# Nanobody substitutions against a bacterial ABM domain-containing protein

The target was a bacterial ABM domain-containing protein.

Target sequence: MVIEIATIYVKEEAEVEFVTDFAKGLEVLNRQPGCQGLRWGKRVEPELAYVLEVEWTNIEDHFNFRGTEDYVTFGGFFRQYLSQPPEVVHFEPDN

Starting nanobody (VHH), numbered sequentially along the chain: EVQLVESGGGLVQPGGSLRLSCAASGRTSRTLAMAWFRQAPGQEREFVAGIIFRDGKTLYADSVRGRFTNSRDNSKNTLYLQMNSLRAEDTAVYYCAATRDYITDIDDFYWGIDYWGQGTLVTVSS

Modelled complex:
């Protein structure tokens, strides 16, 4: 099991639209093979950002998703609202 | 892990030609597209040319269309950029880039690069 952490940088003027449309995009992500669950929220620290946490059965399921048209569909819900590309890391939980 | 090593940069006169190479190694089986970007001093990195592996489609920035040709040797896992009719404004560090993302257009390259090379300098000057 692997946890994806994505930091998503949002334009100040587009935050309301981002929150609405990103939630719709997450329906695409939530149905992907190997997606076991997700949660997301606004980063507390300065500079407007959101954090998406995704539990994947294995890291290969995340990379398989990225290679599909569904990934383009997913990104299409919210990419226009971003101030820069997301930062993504993965970790294996110790417990 | 994918490693990208660029070569072929150098000094060339305006109107001249240069051929860049990018050798990809490591776990390349998940790479779905590759591209060239460039960065001049004080400028943001900009897309130059890309190739989508699934159909061999090539994409070009307007500034290089008709002068640069992007191609790939699958047997050597190598990306090439043939640069003809070079101009002073083509002077930059050229970076090879690779992605595991599904790519449909130039904007997708800006959002999805997983691996960067170290860059090779191209200088166009008289």
């Amino acid at each position: 099991m692997v946890i994806e952490i994505a930091t998503i940088y949002v334009k100040e003027e587009a935050e309301v639209e981002f929150v609405t449309d990103f939630a719709k995009g997450l329906e695409v992500l939530n149905r992907q093979p190997g997606c076991q669950g997700l949660r997301w929220g606004k980063r507390v620290e300065p500079e407007l950002a959101y954090v998406l946490e995704v539990e994947w059965t294995n890291i290969e399921d995340h990379f398989n998703f990225r290679g599909t048209e569904d990934y383009v569909t997913f990104g299409g819900f919210f990419r226009q609202y971003l101030s820069q590309p997301p930062e993504v890391v993965h970790f294996e939980p110790d417990n | 892990e994918v490693q990208l090593v660029e070569s072929g940069g150098g000094l060339v006169q305006p109107g001249g030609s240069l051929r860049l190479s990018c050798a990809a190694s490591g776990r390349t089986s998940r790479t779905l597209a590759m591209a060239w970007f460039r960065q001049a001093p004080g400028q943001e990195r900009e897309f130059v040319a890309g190739i989508i592996f699934r159909d061999g489609k090539t994409l070009y920035a307007d500034s290089v269309r008709g002068r640069f040709t992007n191609s790939r040797d699958n047997s050597k896992n190598t990306l090439y950029l043939q640069m003809n009719s070079l101009r002073a404004e083509d002077t930059a560090v050229y970076y090879c880039a690779a992605t595991r993302d599904y790519i449909t257009d130039i904007d997708d390259f800006y959002w999805g690069i997983d691996y960067w090379g170290q860059g090779t300098l191209v200088t166009v000057s008289s």

All structures and binding effects described here were computed predictions, not measurements.

## Tyr102 to Ser, Asp108 to Arg

In the binder's CDR3, Tyr102 made a backbone hydrogen bond with target Arg66, lay against Gly67, Thr68, Glu69 and Val72, and hydrogen-bonded to Glu69. Binder Asp108 formed a salt bridge with target Arg79. Together, the substitutions greatly impaired predicted binding.

The mutant had no reliable pose. Losing the ring or placing a positive charge near target Arg79 could each have been responsible.

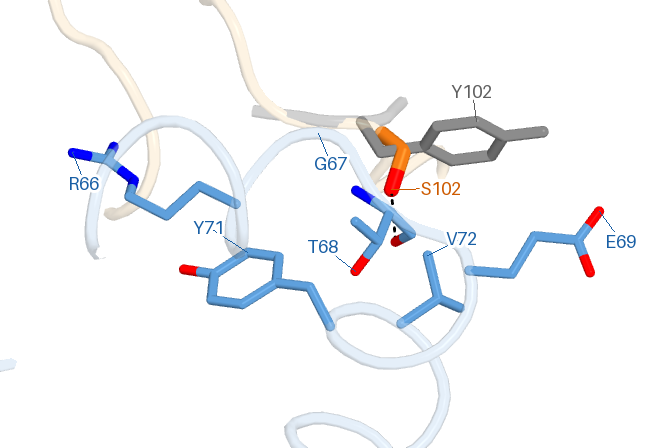
Tyr102 to Ser, with the old side chain gray, the new one orange, and target residues including Arg66, Glu69 and Val72 blue. Each close-up shows one of several predicted models, with close polar atoms joined by dashes; the text follows the consensus of the predictions, so the two can differ.

## Leu32 to Phe

Leu32, in CDR1, rested against target Gly67. With Phe there, predicted affinity fell far below the baseline.

The binder could not be placed with confidence. Glycine allows a close approach to the target backbone, which may have left too little room for a rigid ring.

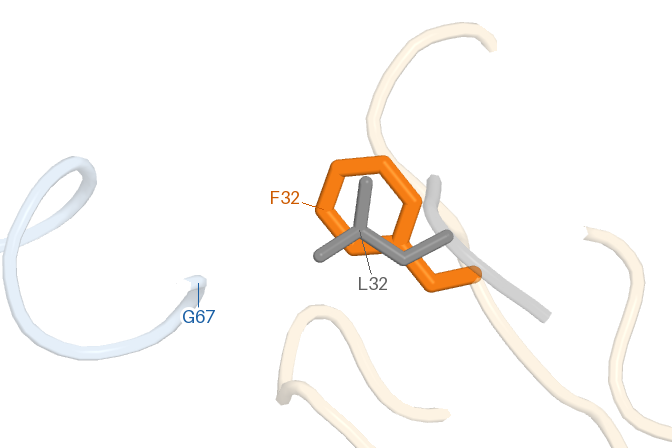
Leu32 to Phe beside target Gly67.

## Trp111 to Tyr

Trp111, in CDR3, lay against target Arg79, Leu82, Gln84, Pro85 and Pro86. Bearing Tyr instead, the binder was predicted to bind less strongly.

No dependable contacts emerged. The smaller ring probably covered this leucine and proline patch less well than the broad indole.

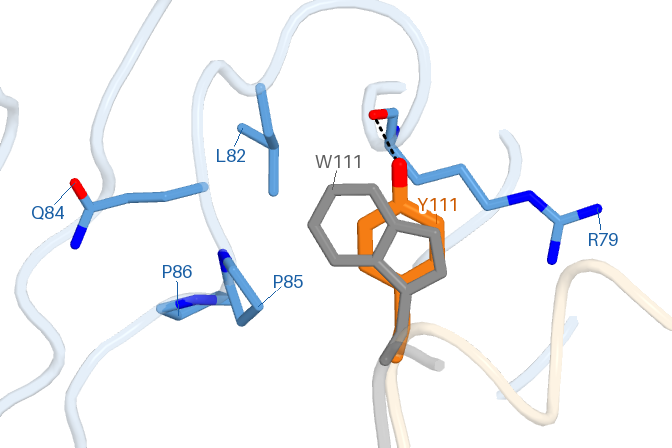
Trp111 to Tyr with target Arg79, Leu82, Gln84, Pro85 and Pro86.

## Thr104 to Val, Asp108 to Met

In CDR3, Thr104 only grazed target Val72, while Asp108 paired with target Arg79. The binder bearing both substitutions was predicted to stick better, and it became the baseline.

Val104 settled against target Val72, and Met108 against target Tyr71. Binder Asp105 took over the salt bridge to Arg79, while binder Trp111 lost contact with target Gln84 and binder Asp114 lost its bridge to target Arg66. The likely benefit was more nonpolar contact with Arg79 still paired, though neither substitution was tested alone.

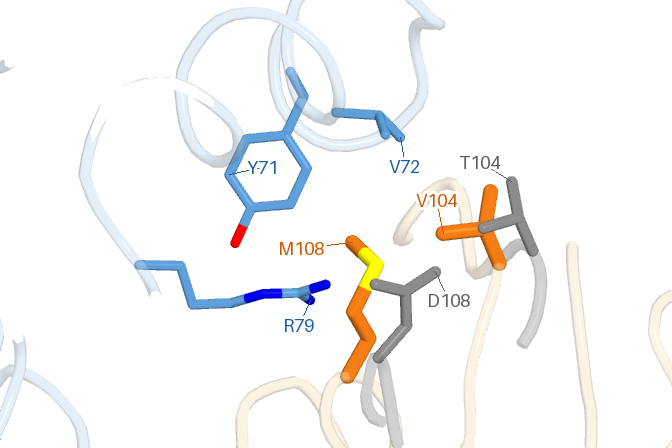
Asp108 to Met and Thr104 to Val with target Tyr71, Val72 and Arg79.

## Gly56 to Asp

Gly56, in CDR2, had no consistent contact with the target. Once Asp was introduced, the binder was predicted to bind about as before, and the baseline was kept.

Asp56 found no partner either, which suggested that this position lay outside the interface.

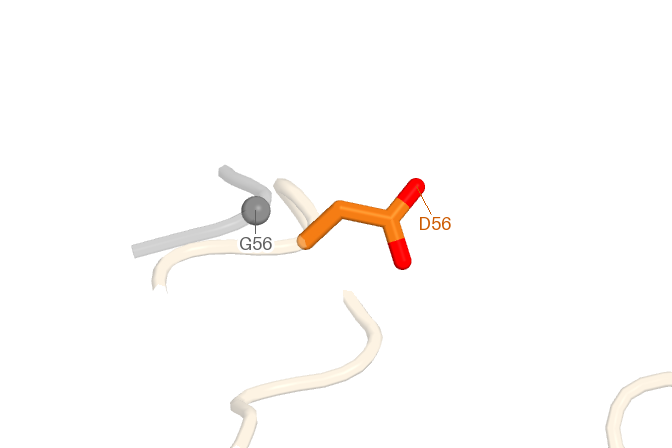
Gly56 to Asp, with no target residue near enough to draw.

## Leu32 to Met, Met108 to Leu, Trp111 to Phe

Binder Leu32 touched target Gly67, Met108 touched target Tyr71, and Trp111 covered target Arg79, Leu82, Pro85 and Pro86. The combination severely impaired modelled binding.

No trustworthy pose remained. All three positions stayed hydrophobic, so size and shape probably mattered. Shrinking Trp111 was one suspect, given the earlier Tyr result.

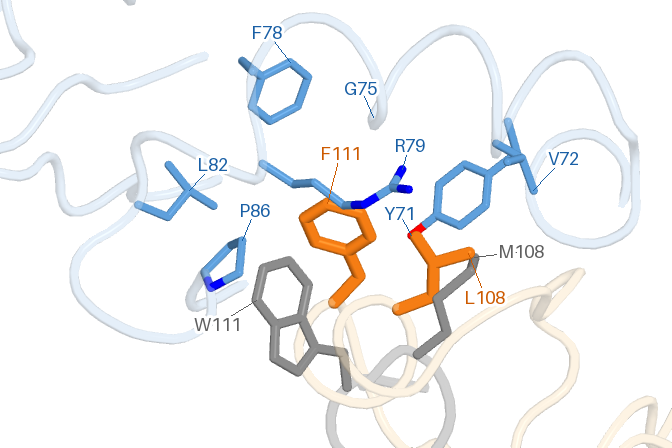
Trp111 to Phe and Met108 to Leu with target residues including Tyr71, Arg79, Leu82 and Pro86.

## Leu32 to Ala, Tyr102 to Gly, Ile106 to Pro

Binder Leu32 and Tyr102 both met target Gly67, with Tyr102 also spanning target Arg66 to Glu69 and Val72. Ile106, in CDR3, had no regular partner. Computed affinity dropped sharply relative to the baseline.

The mutant's placement was uncertain. Trimming two side chains probably removed packing, and glycine and proline may also have reshaped CDR3.

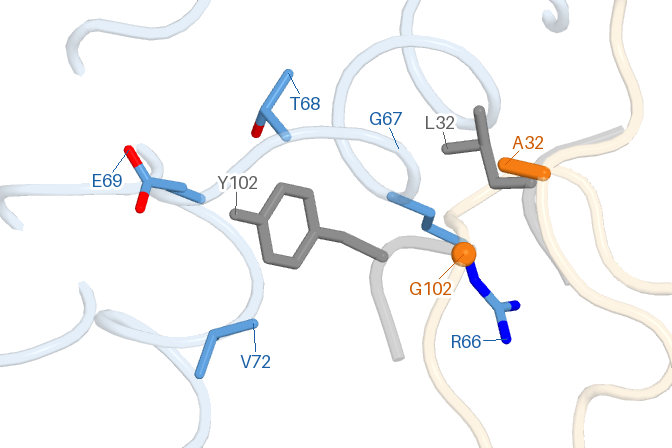
Tyr102 to Gly and Leu32 to Ala, laid onto the earlier design's pose, with target Arg66 through Glu69 and Val72.

## Tyr110 to Arg

Tyr110, in CDR3, made no lasting contact with the target. Bearing Arg there, the binder was predicted to bind more strongly, and the substitution was carried forward.

Arg110 made no lasting contact either, so the contacts did not explain the gain. An effect on loop conformation or overall charge was possible.

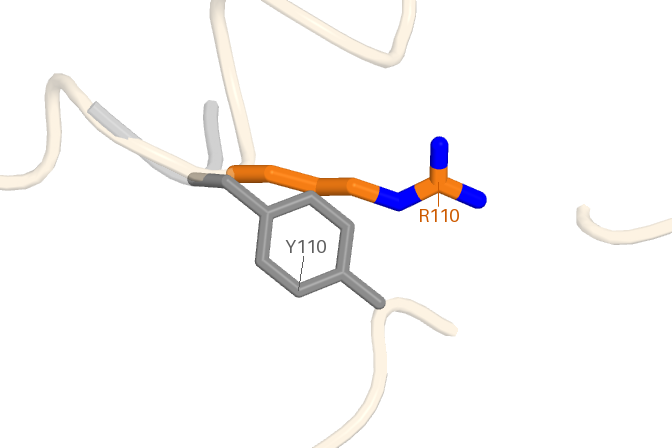
Tyr110 to Arg, with no target residue close enough to show.

## Asp107 to Tyr

Asp107, also in CDR3, had no stable target partner. The binder bearing Tyr there was predicted to stick far worse than the baseline.

No reliable pose was found, and no lost Asp107 contact could explain the drop. The aspartate may have supported the loop's shape, or the bulky ring may have disturbed it.

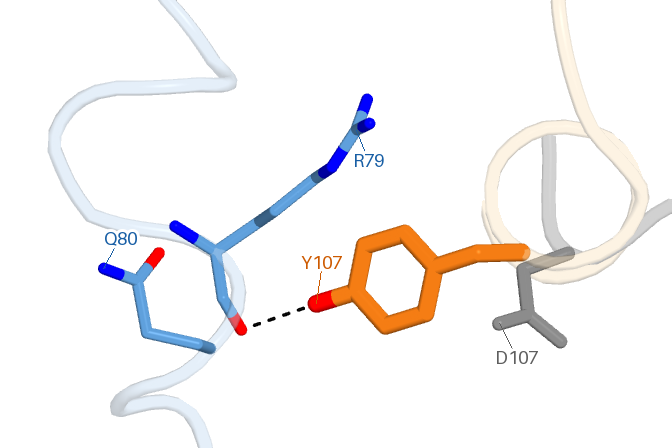
Asp107 to Tyr with target Arg79 and Gln80.

## Arg30 to Lys, Asp107 to Tyr

Arg30, in CDR1, formed a salt bridge with target Glu60, whereas binder Asp107 had no consistent contact. Once both were replaced, the modelled binder held the target much more loosely.

Lys30 kept the bridge and hydrogen-bonded to target Asn64, while Tyr107 found no steady partner. Tyr107 was the likelier cause, having produced a large predicted loss alone.

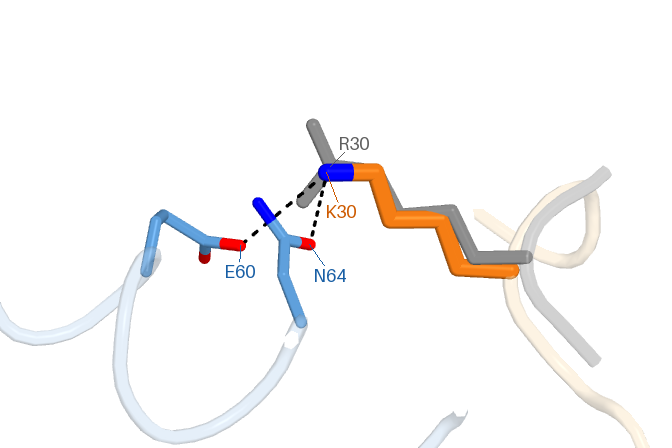
Arg30 to Lys with target Glu60 and Asn64.

## Arg100 to Trp, Tyr102 to Phe, Met108 to Asp

In CDR3, Arg100 bridged to target Glu60 and leaned on Phe63. Tyr102 lay along target Arg66 to Glu69 and Val72, and Met108 touched target Tyr71 and Val72. The substitutions greatly weakened predicted binding.

The new contacts could not be established. Plausible costs were the missing charge opposite target Glu60, the missing hydroxyl near target Glu69, and a carboxylate where methionine had packed.

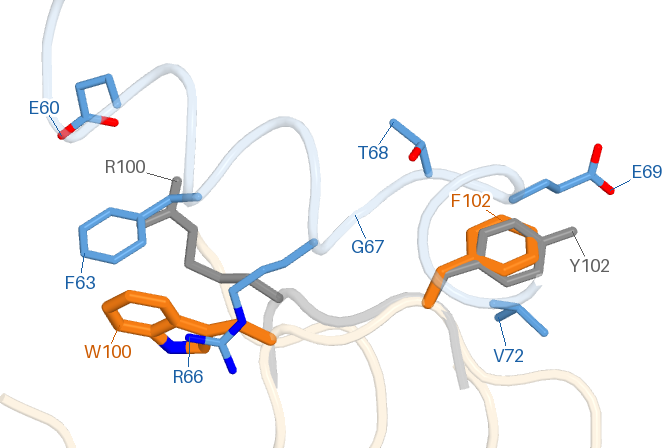
Tyr102 to Phe and Arg100 to Trp with target residues including Glu60, Phe63 and Glu69.

## Ser29 to Asp, Arg30 to Lys, Gly56 to Asp

Ser29 in CDR1 and Gly56 in CDR2 had no regular target contacts, and binder Arg30 paired with target Glu60. Predicted affinity increased, and this mutant became the baseline.

Neither aspartate engaged the target steadily, and Lys30 lost the bridge and only brushed target Asn64. Binder Arg100, however, gained a hydrogen bond to Asn64. That rearrangement may have helped, but no single substitution could be credited, and Asp56 alone had changed little.

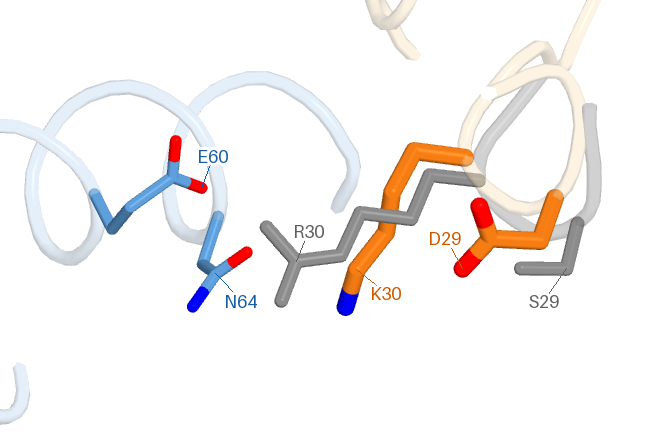
Arg30 to Lys and Ser29 to Asp with target Glu60 and Asn64.

## Arg100 to Asn, Asp101 to Lys, Asp105 to Gly

In CDR3, Arg100 engaged target Glu60, Phe63 and Asn64. Asp101 lay against target Arg66 and Tyr71 and formed a salt bridge with Arg66, while Asp105 paired with target Arg79. Bearing these substitutions, the binder was expected to bind far less strongly.

It had no convincing pose. The likely reason was lost charge complementarity, with Lys101 possibly also repelling target Arg66.

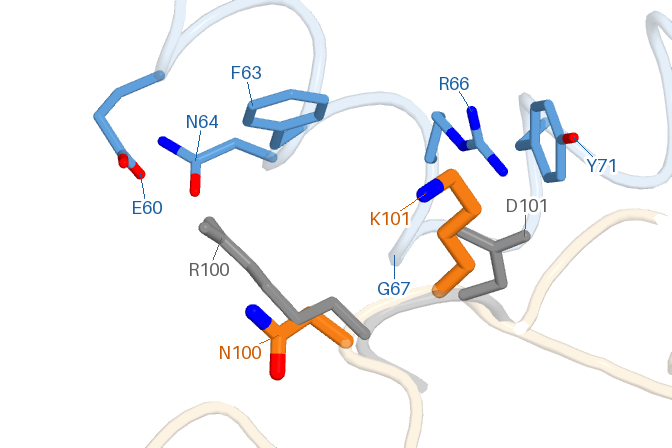
Asp101 to Lys and Arg100 to Asn, laid onto the earlier design's pose, with target residues including Glu60, Arg66 and Tyr71.

## Arg100 to Gly, Gly112 to Asn

Binder Arg100 held target Glu60, Phe63 and Asn64, while Gly112, in CDR3, just reached target Arg66. The double mutant was predicted to stick much worse than the baseline.

Gly100 only skimmed target Arg66 and Gly67, and Asn112 hydrogen-bonded to target Tyr71. That bond probably could not replace the arginine's contacts, although losing glycine at 112 may also have strained the loop.

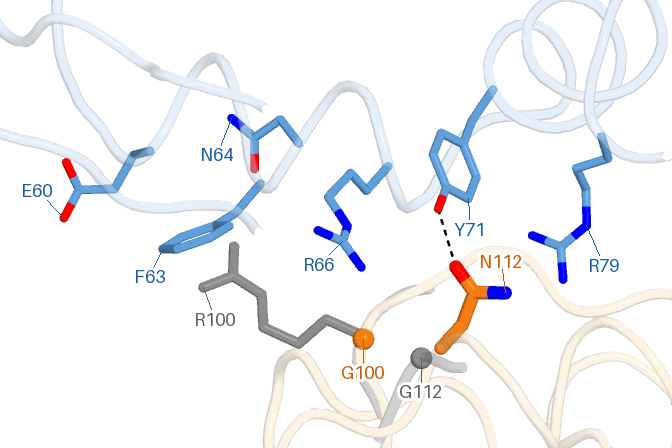
Arg100 to Gly and Gly112 to Asn with target residues including Glu60, Phe63, Arg66 and Tyr71.

## Phe53 to Trp, Val104 to Thr

Phe53, in CDR2, had no persistent target contact, and binder Val104 rested on target Val72. Once both were changed, the binder was predicted to bind more loosely.

Trp53 gained no steady contact, and Thr104 still met Val72. A polar hydroxyl may have suited that nonpolar neighbour less than a methyl did, but an indirect effect of Trp53 was not excluded.

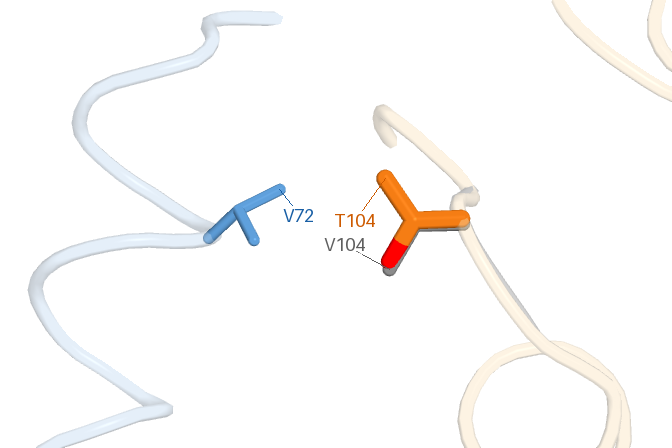
Val104 to Thr beside target Val72.

## Arg100 to Ser, Trp111 to Phe

Binder Arg100 contacted target Glu60, Phe63 and Asn64, and Trp111 covered target Arg79, Leu82 and Gln84 to Pro86. The pair of substitutions badly impaired computed binding.

The mutant could not be positioned reliably. Smaller side chains probably weakened two separate anchors at once.

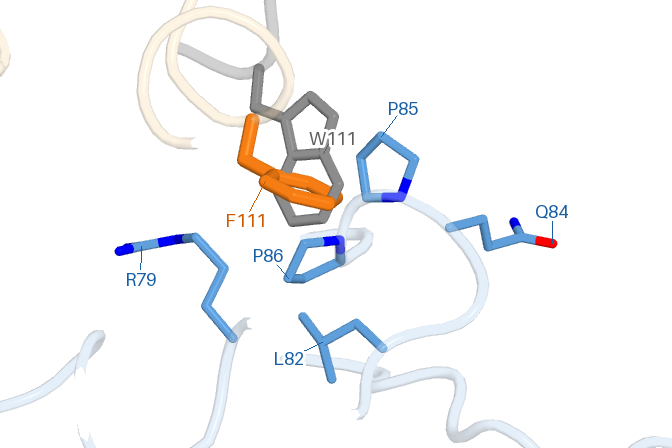
Trp111 to Phe with target Arg79, Leu82, Gln84, Pro85 and Pro86.

## Tyr102 to His, Asp105 to Glu, Trp111 to Lys

Binder Tyr102 lay along target Arg66 to Glu69 and Val72, Asp105 bridged to target Arg79, and Trp111 covered the leucine and proline patch beside it. Predicted affinity decreased steeply relative to the baseline.

No dependable pose emerged. Lysine may have been costly, trading an aromatic surface for a positive charge near Arg79, but the smaller His102 and longer Glu105 could also have contributed.

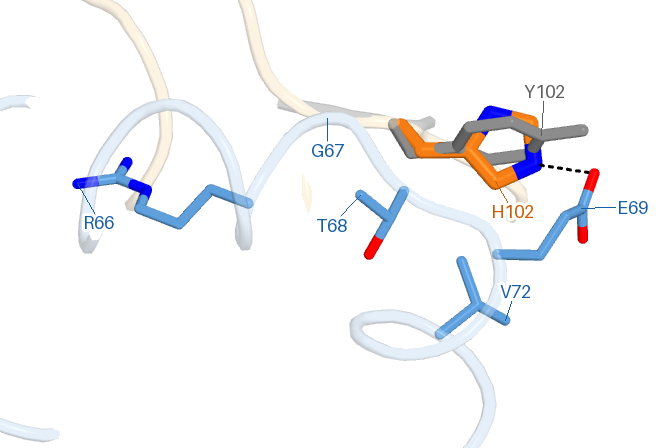
Tyr102 to His with target Arg66 through Glu69 and Val72.

## The best design and what the predictions favored

The best design carried Ser29 to Asp, Arg30 to Lys, Gly56 to Asp, Thr104 to Val, Asp108 to Met and Tyr110 to Arg. It was predicted to bind far better than the start, with a confidently modelled interface.

Final sequence: EVQLVESGGGLVQPGGSLRLSCAASGRTDKTLAMAWFRQAPGQEREFVAGIIFRDDKTLYADSVRGRFTNSRDNSKNTLYLQMNSLRAEDTAVYYCAATRDYIVDIDMFRWGIDYWGQGTLVTVSS

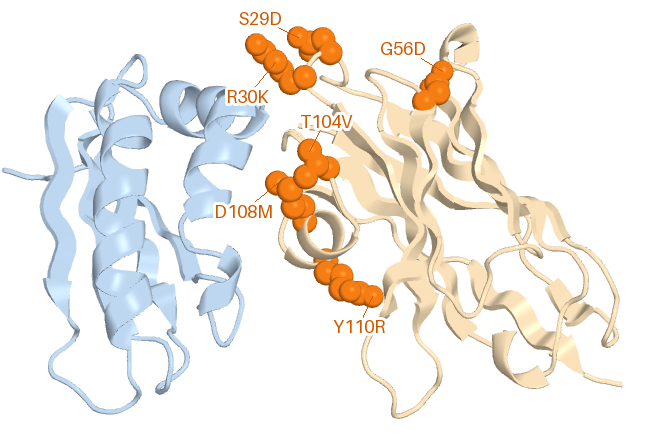
The final complex, with the target pale blue, the binder pale orange, and side chains that differ from the start as orange spheres.

The predictions favored an interface carried by CDR3, with charges matched to the target: binder Arg100 opposite Glu60, Asp101 opposite Arg66, and Asp105 opposite Arg79. They also favored two aromatic anchors, Tyr102 along target Arg66 to Glu69 and Trp111 over target Leu82, Pro85 and Pro86. Nonpolar Val104 and Met108 suited the target surface around Tyr71 and Val72, and Leu32 fitted against target Gly67.

Substitutions to avoid, on single-mutant evidence, were Leu32 to Phe, Trp111 to Tyr and Asp107 to Tyr. Every mutant that replaced Arg100, Asp101, Tyr102 or Asp105 was also strongly disfavored, though always alongside other changes. Binder positions without steady target contacts mattered too, and there the predictions favored keeping Asp107 and placing Arg at 110.